A tryptophan on a helix stands out at this site on the galactose-specific nattectin-like lectin of Mytilus trossulus, and the starting binder, a 116-residue nanobody, gathers hydrophobic side chains around its indole ring.

Target sequence: MVHFTDIVNSRKCLENCKEFNYKGHKVKAQADTDECPDAYHKYSNVSCFRFFDTLVNHGTAVVFCLEQNATLIKIDSNDKQEHVNQYLVWLPAEIVHIQGYKEVEHFEDSWFYDDGNEMEFSNWNQRQPDNDPENGHIVMNVLEGGGHWSNVNPDYVANFLCEIYI

Starting nanobody: QVQLQESGGGLVQAGGSLRLSCAASGNGLSKYLRGWYRQAPGKEREFVAGISSGGTIYADSVKGRFTISRDNAKNTVYLQMNSLKPEDTAVYYCAAVRLRNRPFYWGQGTQVTVSS

A model of the two together, with the target as the first chain:
């Protein structure tokens, strides 16, 4: 099982790096650029993202994105959700990890992006999120067409999207 | 219903170029995402390129060499294939889809053969 500390101490960005916080820890990713790296899809003039056809748990997906000098995708608007839905229609994705976590010590139903900011946008499926405190991560269901979200436990295995801001 | 017809396939030497066309007819065409898949002998059908109002997407193996575009007035989507390689040899199918959980509409396919 990959621990959070192992995630943040993984391979670091070596050049043109930017620091950000991930769950209270400083991590490095590629600095903002004017262009998308190879194989990344451009989203407006805001960011680049890429699908990875690898089935892993949430923590492993986060580490993988950091090793690509990226972060797990942040879906913070309806426009971005729709853009991601159209992108994934072509790809062999069924369920994908996205940013979003719930702290175990919080009694409120609040979700946070990896930078620690509270989420205001959501696209939950019917009856989601559930109340299970173990289900503190978010996946997006590509198969139903609307890209609706469910909460899942840390061991849940899915594909994922990595993102780099520009 | 949506009907799709490919054209423009053929035999070409490595390093050459071809342009495929996919004409569409039917109701509500503007609601469909359009794309290209290909199937090489003995392999499963694989994604090549897609186009929507939000932009274009390419498989890694063709990015930088292939360009997808559309002409809305003609309800036609094109695939410009440059710097062709023998491994690009396949039957190319155009596709239309509205949602991932709905059936894709397919053309009949057009053969592209790249000789070394």

Numbering runs sequentially along each chain and follows no antibody scheme. Nothing here is measured in a lab: structures and outcomes alike are computed predictions.

The tryptophan is target Trp90. Binder Leu33, Tyr37, Phe47, Ile57, Val97 and Phe104 all rest against it, and Tyr37 also hydrogen bonds to its backbone. CDR2 meets the same helix at target Gln86, while CDR3 reaches the target loop around Leu143 and Glu144. Each trial alters the best nanobody so far, the incumbent, and is compared with it.

## Trial 1: Val97Ile and Asn101Met

Val97Ile with Asn101Met reduces predicted target engagement. In CDR3, Val97 sits against target Val89 and Trp90, and Asn101 hydrogen bonds to the backbone of target Glu144. Isoleucine may crowd the helix, and methionine lacks asparagine's amide, but the variant cannot be placed reliably enough to check either idea. The starting design stays.

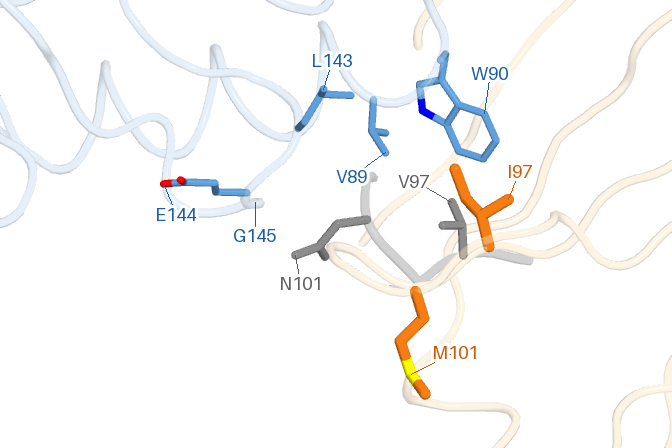
Val97Ile and Asn101Met, with old side chains in gray, new ones in orange, and target residues including Val89, Trp90 and Glu144 in blue. The close-ups each come from a single predicted structure, whose polar contacts are dashed; the text goes by what most predictions agree on, which may be fewer bonds.

## Trial 2: Leu99Phe and Phe104Ile

Leu99Phe with Phe104Ile is predicted to make a worse binder, and is dropped. In the incumbent's CDR3, Leu99 only grazes target Val89 and Gly145, while Phe104 leans on target Trp90. Losing an aromatic partner for the indole is a plausible cost, though with paired substitutions and no dependable pose, the blame cannot be divided.

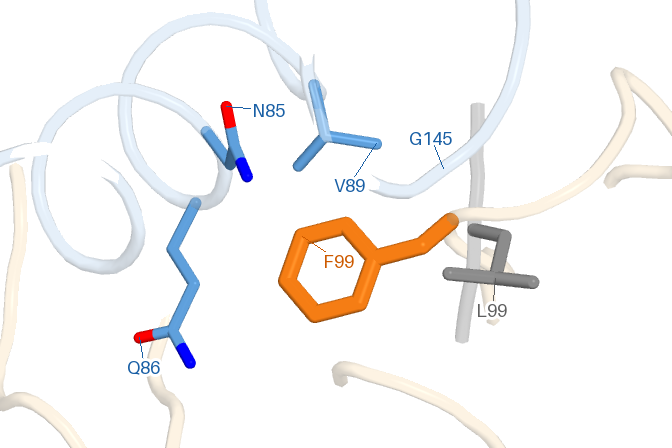
Leu99Phe beside target Asn85, Gln86, Val89 and Gly145.

## Trial 3: Gly50Ala and Leu99Ile

Predicted affinity after Gly50Ala and Leu99Ile turns out far lower, so neither is kept. Gly50 of CDR2 lies just within reach of target Trp90, where even a methyl might take space the ring needs. Isoleucine at binder position 99 also moves the branch closer to the backbone. No trustworthy complex emerges to show which matters.

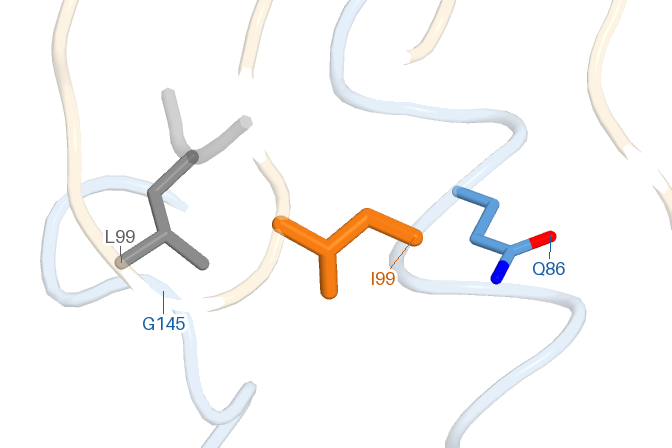
Leu99Ile near target Gln86 and Gly145, with the variant laid onto the incumbent's pose.

## Trial 4: Val97Lys and Arg100Phe

Should Val97Lys and Arg100Phe be adopted, the target is expected to be held more weakly. Lysine would put a charge where valine meets nonpolar target Val89 and Trp90. Phenylalanine cannot replace the arginine's hydrogen bonds to the backbone of target Leu91 and Ala93. Both explanations are inferences, as the variant's placement is uncertain. The incumbent stands.

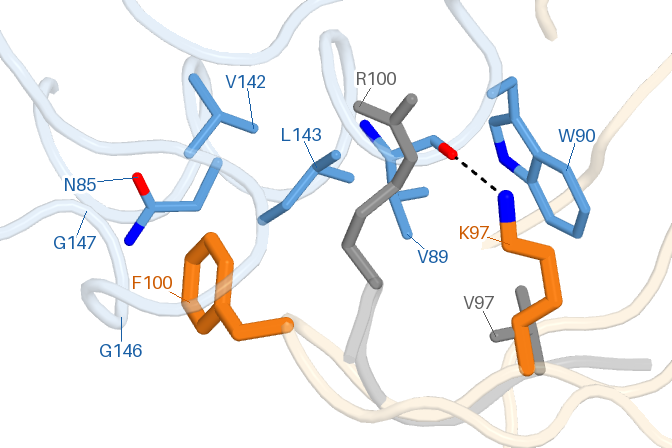
Val97Lys and Arg100Phe among target residues including Val89, Trp90 and Leu143.

## Trial 5: Ser53Met and Ile57Thr

The computed effect of Ser53Met with Ile57Thr is reduced engagement, and the pair is set aside. In CDR2, Ser53 brushes target Gln86, while Ile57 lies against target Tyr87, Trp90 and Leu91. A smaller, polar threonine may suit that greasy patch poorly, but there is no reliable pose, and the methionine could also contribute.

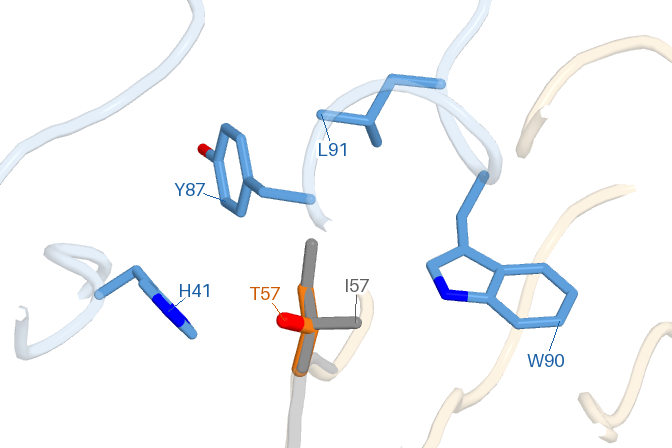
Ile57Thr with target His41, Tyr87, Trp90 and Leu91, the variant superimposed on the incumbent's pose.

## Trial 6: Arg100Trp and Asn101Tyr

Arg100Trp with Asn101Tyr is, by prediction, probably a neutral change. The old hydrogen bonds to the target backbone disappear: Trp100 lies instead against target Asn85 and Gly146, and Tyr101 finds no lasting partner. Meanwhile binder Leu99 picks up target Asn85, and binder Arg102 bonds to the backbone of target Val89. CDR3 seems to trade one set of contacts for a comparable one, and the incumbent is unchanged.

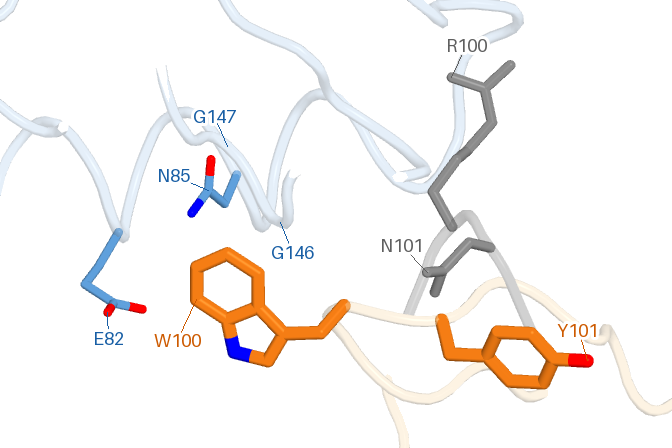
Arg100Trp and Asn101Tyr near target Glu82, Asn85, Gly146 and Gly147, with the old binder laid onto the new pose.

## Trial 7: Gly54Val and Arg100Asp

Modelled affinity following Gly54Val and Arg100Asp comes out far higher, and this variant becomes the incumbent. Gly54 in CDR2 hardly reached target His83 and Gln86, whereas valine sits against both. Asp100 gives up the arginine's contacts and makes no steady ones of its own. Target Val89 gains binder Leu99 as a partner and loses binder Leu33. The added packing on the helix is an attractive explanation, but neither substitution is tested alone.

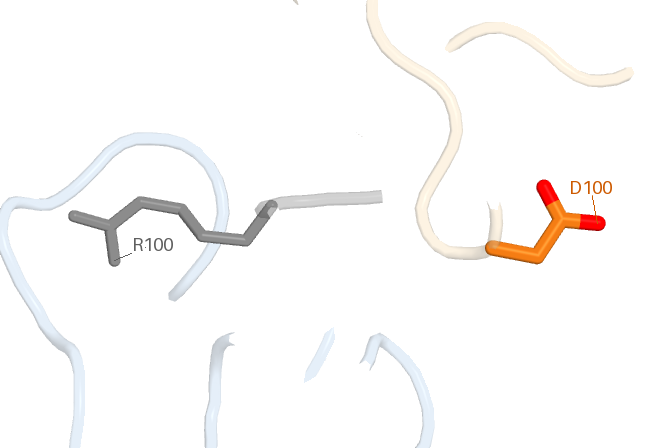
Arg100Asp, with the old binder laid onto the new pose and no target residue close enough to draw.

## Trial 8: Gly55Ala

With Gly55Ala, the target is predicted to be held about as tightly. This CDR2 glycine has no persistent contact, and alanine only skims target His41 and His83, apparently burying too little to matter. The incumbent keeps its glycine.

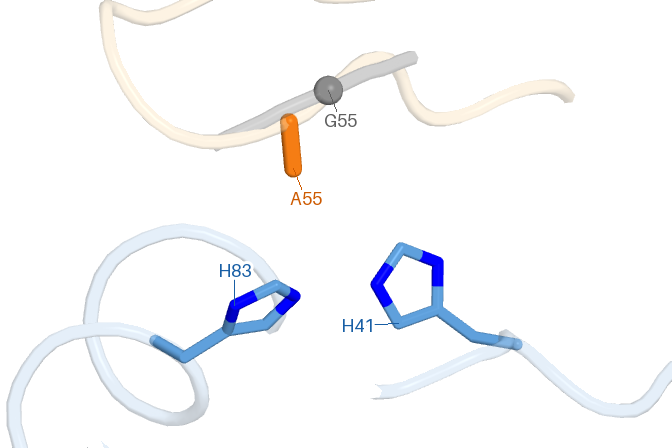
Gly55Ala beside target His41 and His83.

## Trial 9: Thr56Val

Thr56Val leaves computed engagement comparable to the incumbent's and is not taken up. The swap replaces a hydroxyl with a methyl in CDR2, and both side chains make only glancing contact with target His41, which probably explains the indifference.

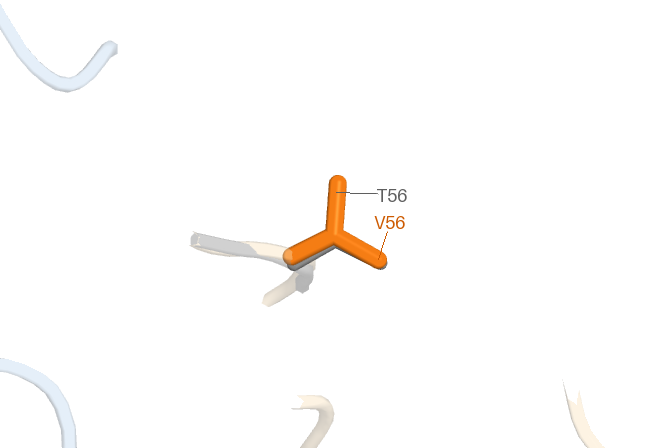
Thr56Val, with no target residue near enough to be shown.

## Trial 10: Leu99Glu

Leu99Glu gives what is expected to be a worse binder. By now Leu99 nestles against target Asn85, Gln86 and Val89. Glutamate still meets the first two and adds hydrogen bonds to target Asn85 and the Gly146 backbone, but loses Val89. The new bonds presumably fail to repay the lost hydrophobic contact and the cost of taking a carboxylate partly out of water. Leucine stays.

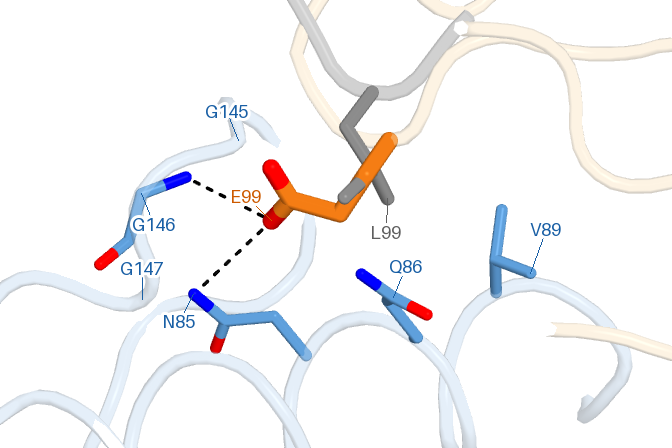
Leu99Glu among target residues including Asn85, Gln86, Val89 and Gly146.

## Trial 11: Ser52Gly

Predicted affinity after Ser52Gly turns out higher, and the substitution is carried forward. The serine's hydrogen bond to target Gln86 goes, but binder Ser53 now bonds to that glutamine through both side chain and backbone, and the backbone of binder Val54 joins in. Removing a side chain seems to give CDR2 the room or flexibility to settle around Gln86.

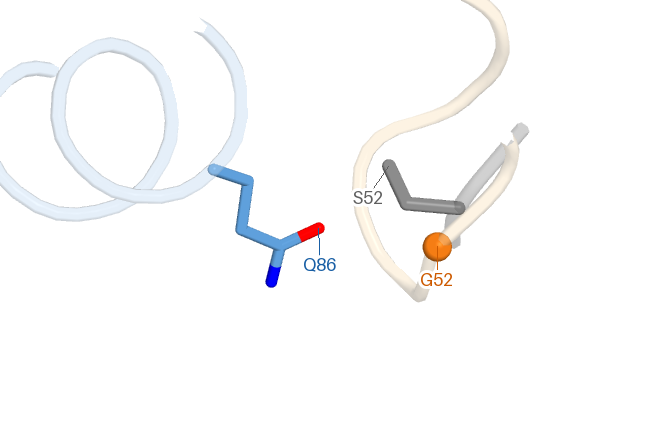
Ser52Gly next to target Gln86.

## Trial 12: Gly55Ala and Ile57Val

With Gly55Ala and Ile57Val together, the target is expected to be held more tightly, and both enter the incumbent. Where glycine had no steady contact, Ala55 presses against target His83 and Gln86 and makes a backbone hydrogen bond to the latter. Position 57 keeps target Tyr87 and exchanges His41 for Trp90, while the backbone of binder Val54 gains a bond to target His83. Alanine alone was neutral in trial 8, so the gain may come from Val57, from the glycine now at binder position 52 letting alanine fit differently, or from the combination.

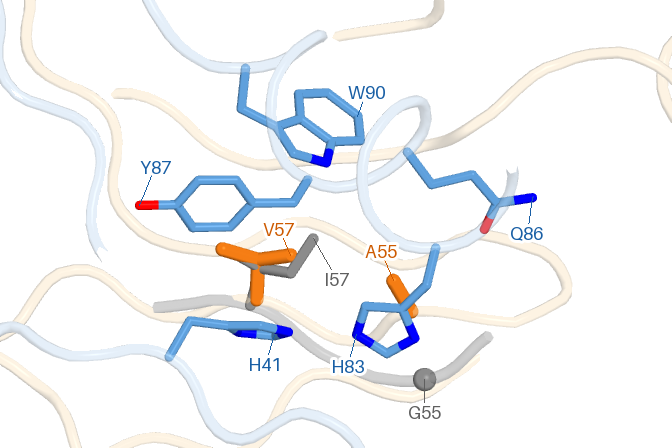
Gly55Ala and Ile57Val with target His41, His83, Gln86, Tyr87 and Trp90.

## Trial 13: Val57Leu

Val57Leu lowers modelled engagement, so valine is retained. Leucine keeps target Tyr87 and Trp90 and adds His41, so the contacts alone do not explain the loss. Perhaps the longer side chain disturbs the seating of CDR2.

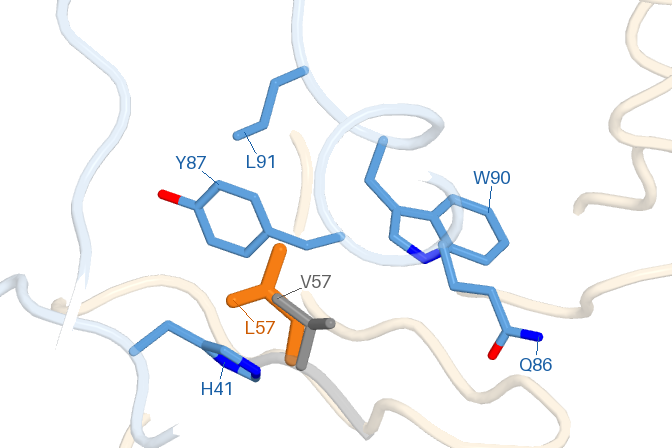
Val57Leu among target residues including His41, Tyr87 and Trp90.

## Trial 14: Gly52His and Phe104Ile

Gly52His with Phe104Ile is predicted to be a far worse binder and is discarded. Histidine puts a ring where CDR2 closes around target Gln86, and isoleucine again removes an aromatic neighbour of target Trp90. Either could be damaging, and the variant yields no credible pose to separate them.

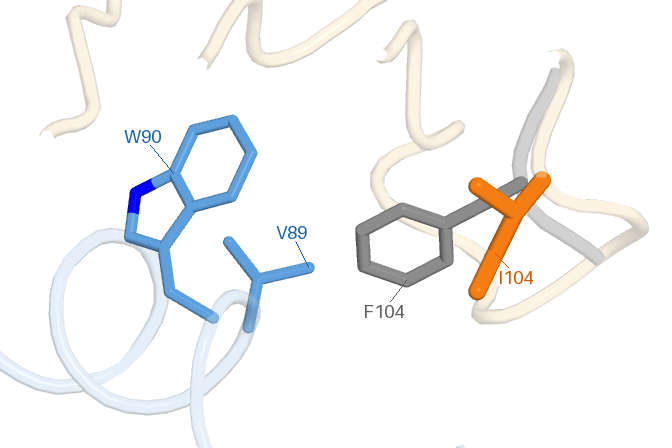
Phe104Ile near target Val89 and Trp90, with the variant laid onto the incumbent's pose.

## Trial 15: Gly35Leu

Computed affinity following Gly35Leu is far lower, and here a single substitution is responsible. Gly35, at the end of CDR1, only just touches target Trp90, yet with leucine there the binder has no well-defined placement. The likely reading is that the absent side chain leaves room for the indole. Glycine stays.

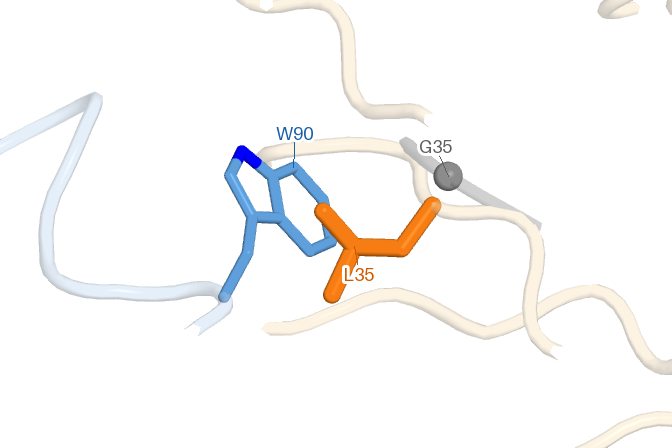
Gly35Leu and target Trp90, with the variant superimposed on the incumbent's pose.

## Trial 16: Leu33Phe and Gly52Gln

Should Leu33Phe and Gly52Gln be adopted, the predicted hold on the target is far weaker, so neither is kept. Leu33 of CDR1 rests against target Gln86 and Trp90, and binder Gly52 lies at the edge of Gln86. Both substitutions add bulk near that glutamine, which suggests crowding, although no firm pose is available to confirm it.

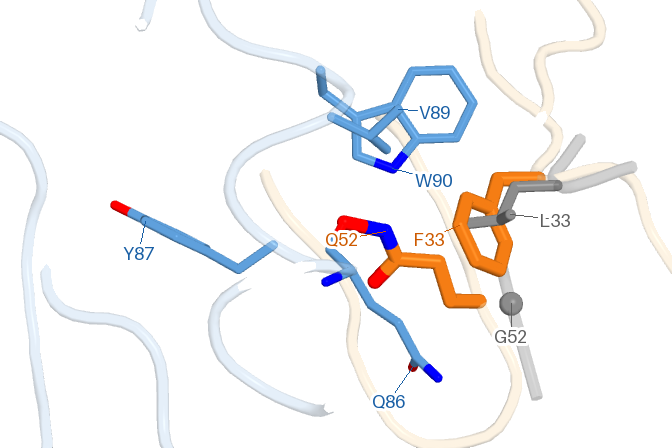
Leu33Phe and Gly52Gln with target Gln86, Tyr87, Val89 and Trp90.

## The final design and what the target wants

The best design is the one from trial 12, carrying Ser52Gly, Gly54Val, Gly55Ala, Ile57Val and Arg100Asp. It is predicted to bind far better than the start, with a confidently modelled interface.

Final nanobody: QVQLQESGGGLVQAGGSLRLSCAASGNGLSKYLRGWYRQAPGKEREFVAGIGSVATVYADSVKGRFTISRDNAKNTVYLQMNSLKPEDTAVYYCAAVRLDNRPFYWGQGTQVTVSS

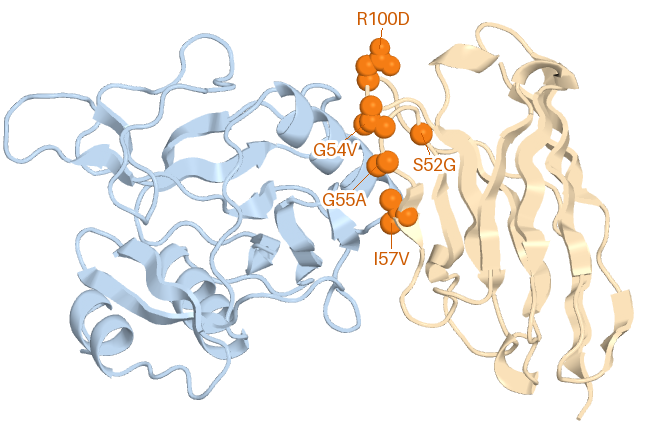
The whole final complex, with the target in pale blue, the binder in pale orange and the side chains that differ from the start as orange spheres.

The predictions favor a hydrophobic cradle for target Trp90, built from aromatic binder Tyr37, Phe47 and Phe104 and aliphatic Leu33, Val57 and Val97. They also favor leaving it open, with glycine at binder position 35 and, less certainly, at 50.

Around target His83 and Gln86, they favor a compact CDR2 that can hydrogen bond through its backbone: glycine at 52, serine at 53, and small nonpolar valine and alanine at 54 and 55. At binder position 57 valine does better than leucine, while 56 accepts threonine or valine alike.

In CDR3, leucine at 99 is preferred to glutamate against target Asn85, Gln86 and Val89, and binder position 100 need not touch the target at all. Binder Asp60, Lys63 and Arg102 complete the modelled interface by bonding to the backbone of target Ala39, Tyr40 and Val142 respectively, though no trial varies them.

The clearest things to avoid, by these predictions, are bulk at binder position 35 and a negative charge at 99. Large side chains at 33 or 52, a bigger or charged residue at 97, and loss of the ring at 104 also look unfavorable, but that evidence comes only from paired substitutions.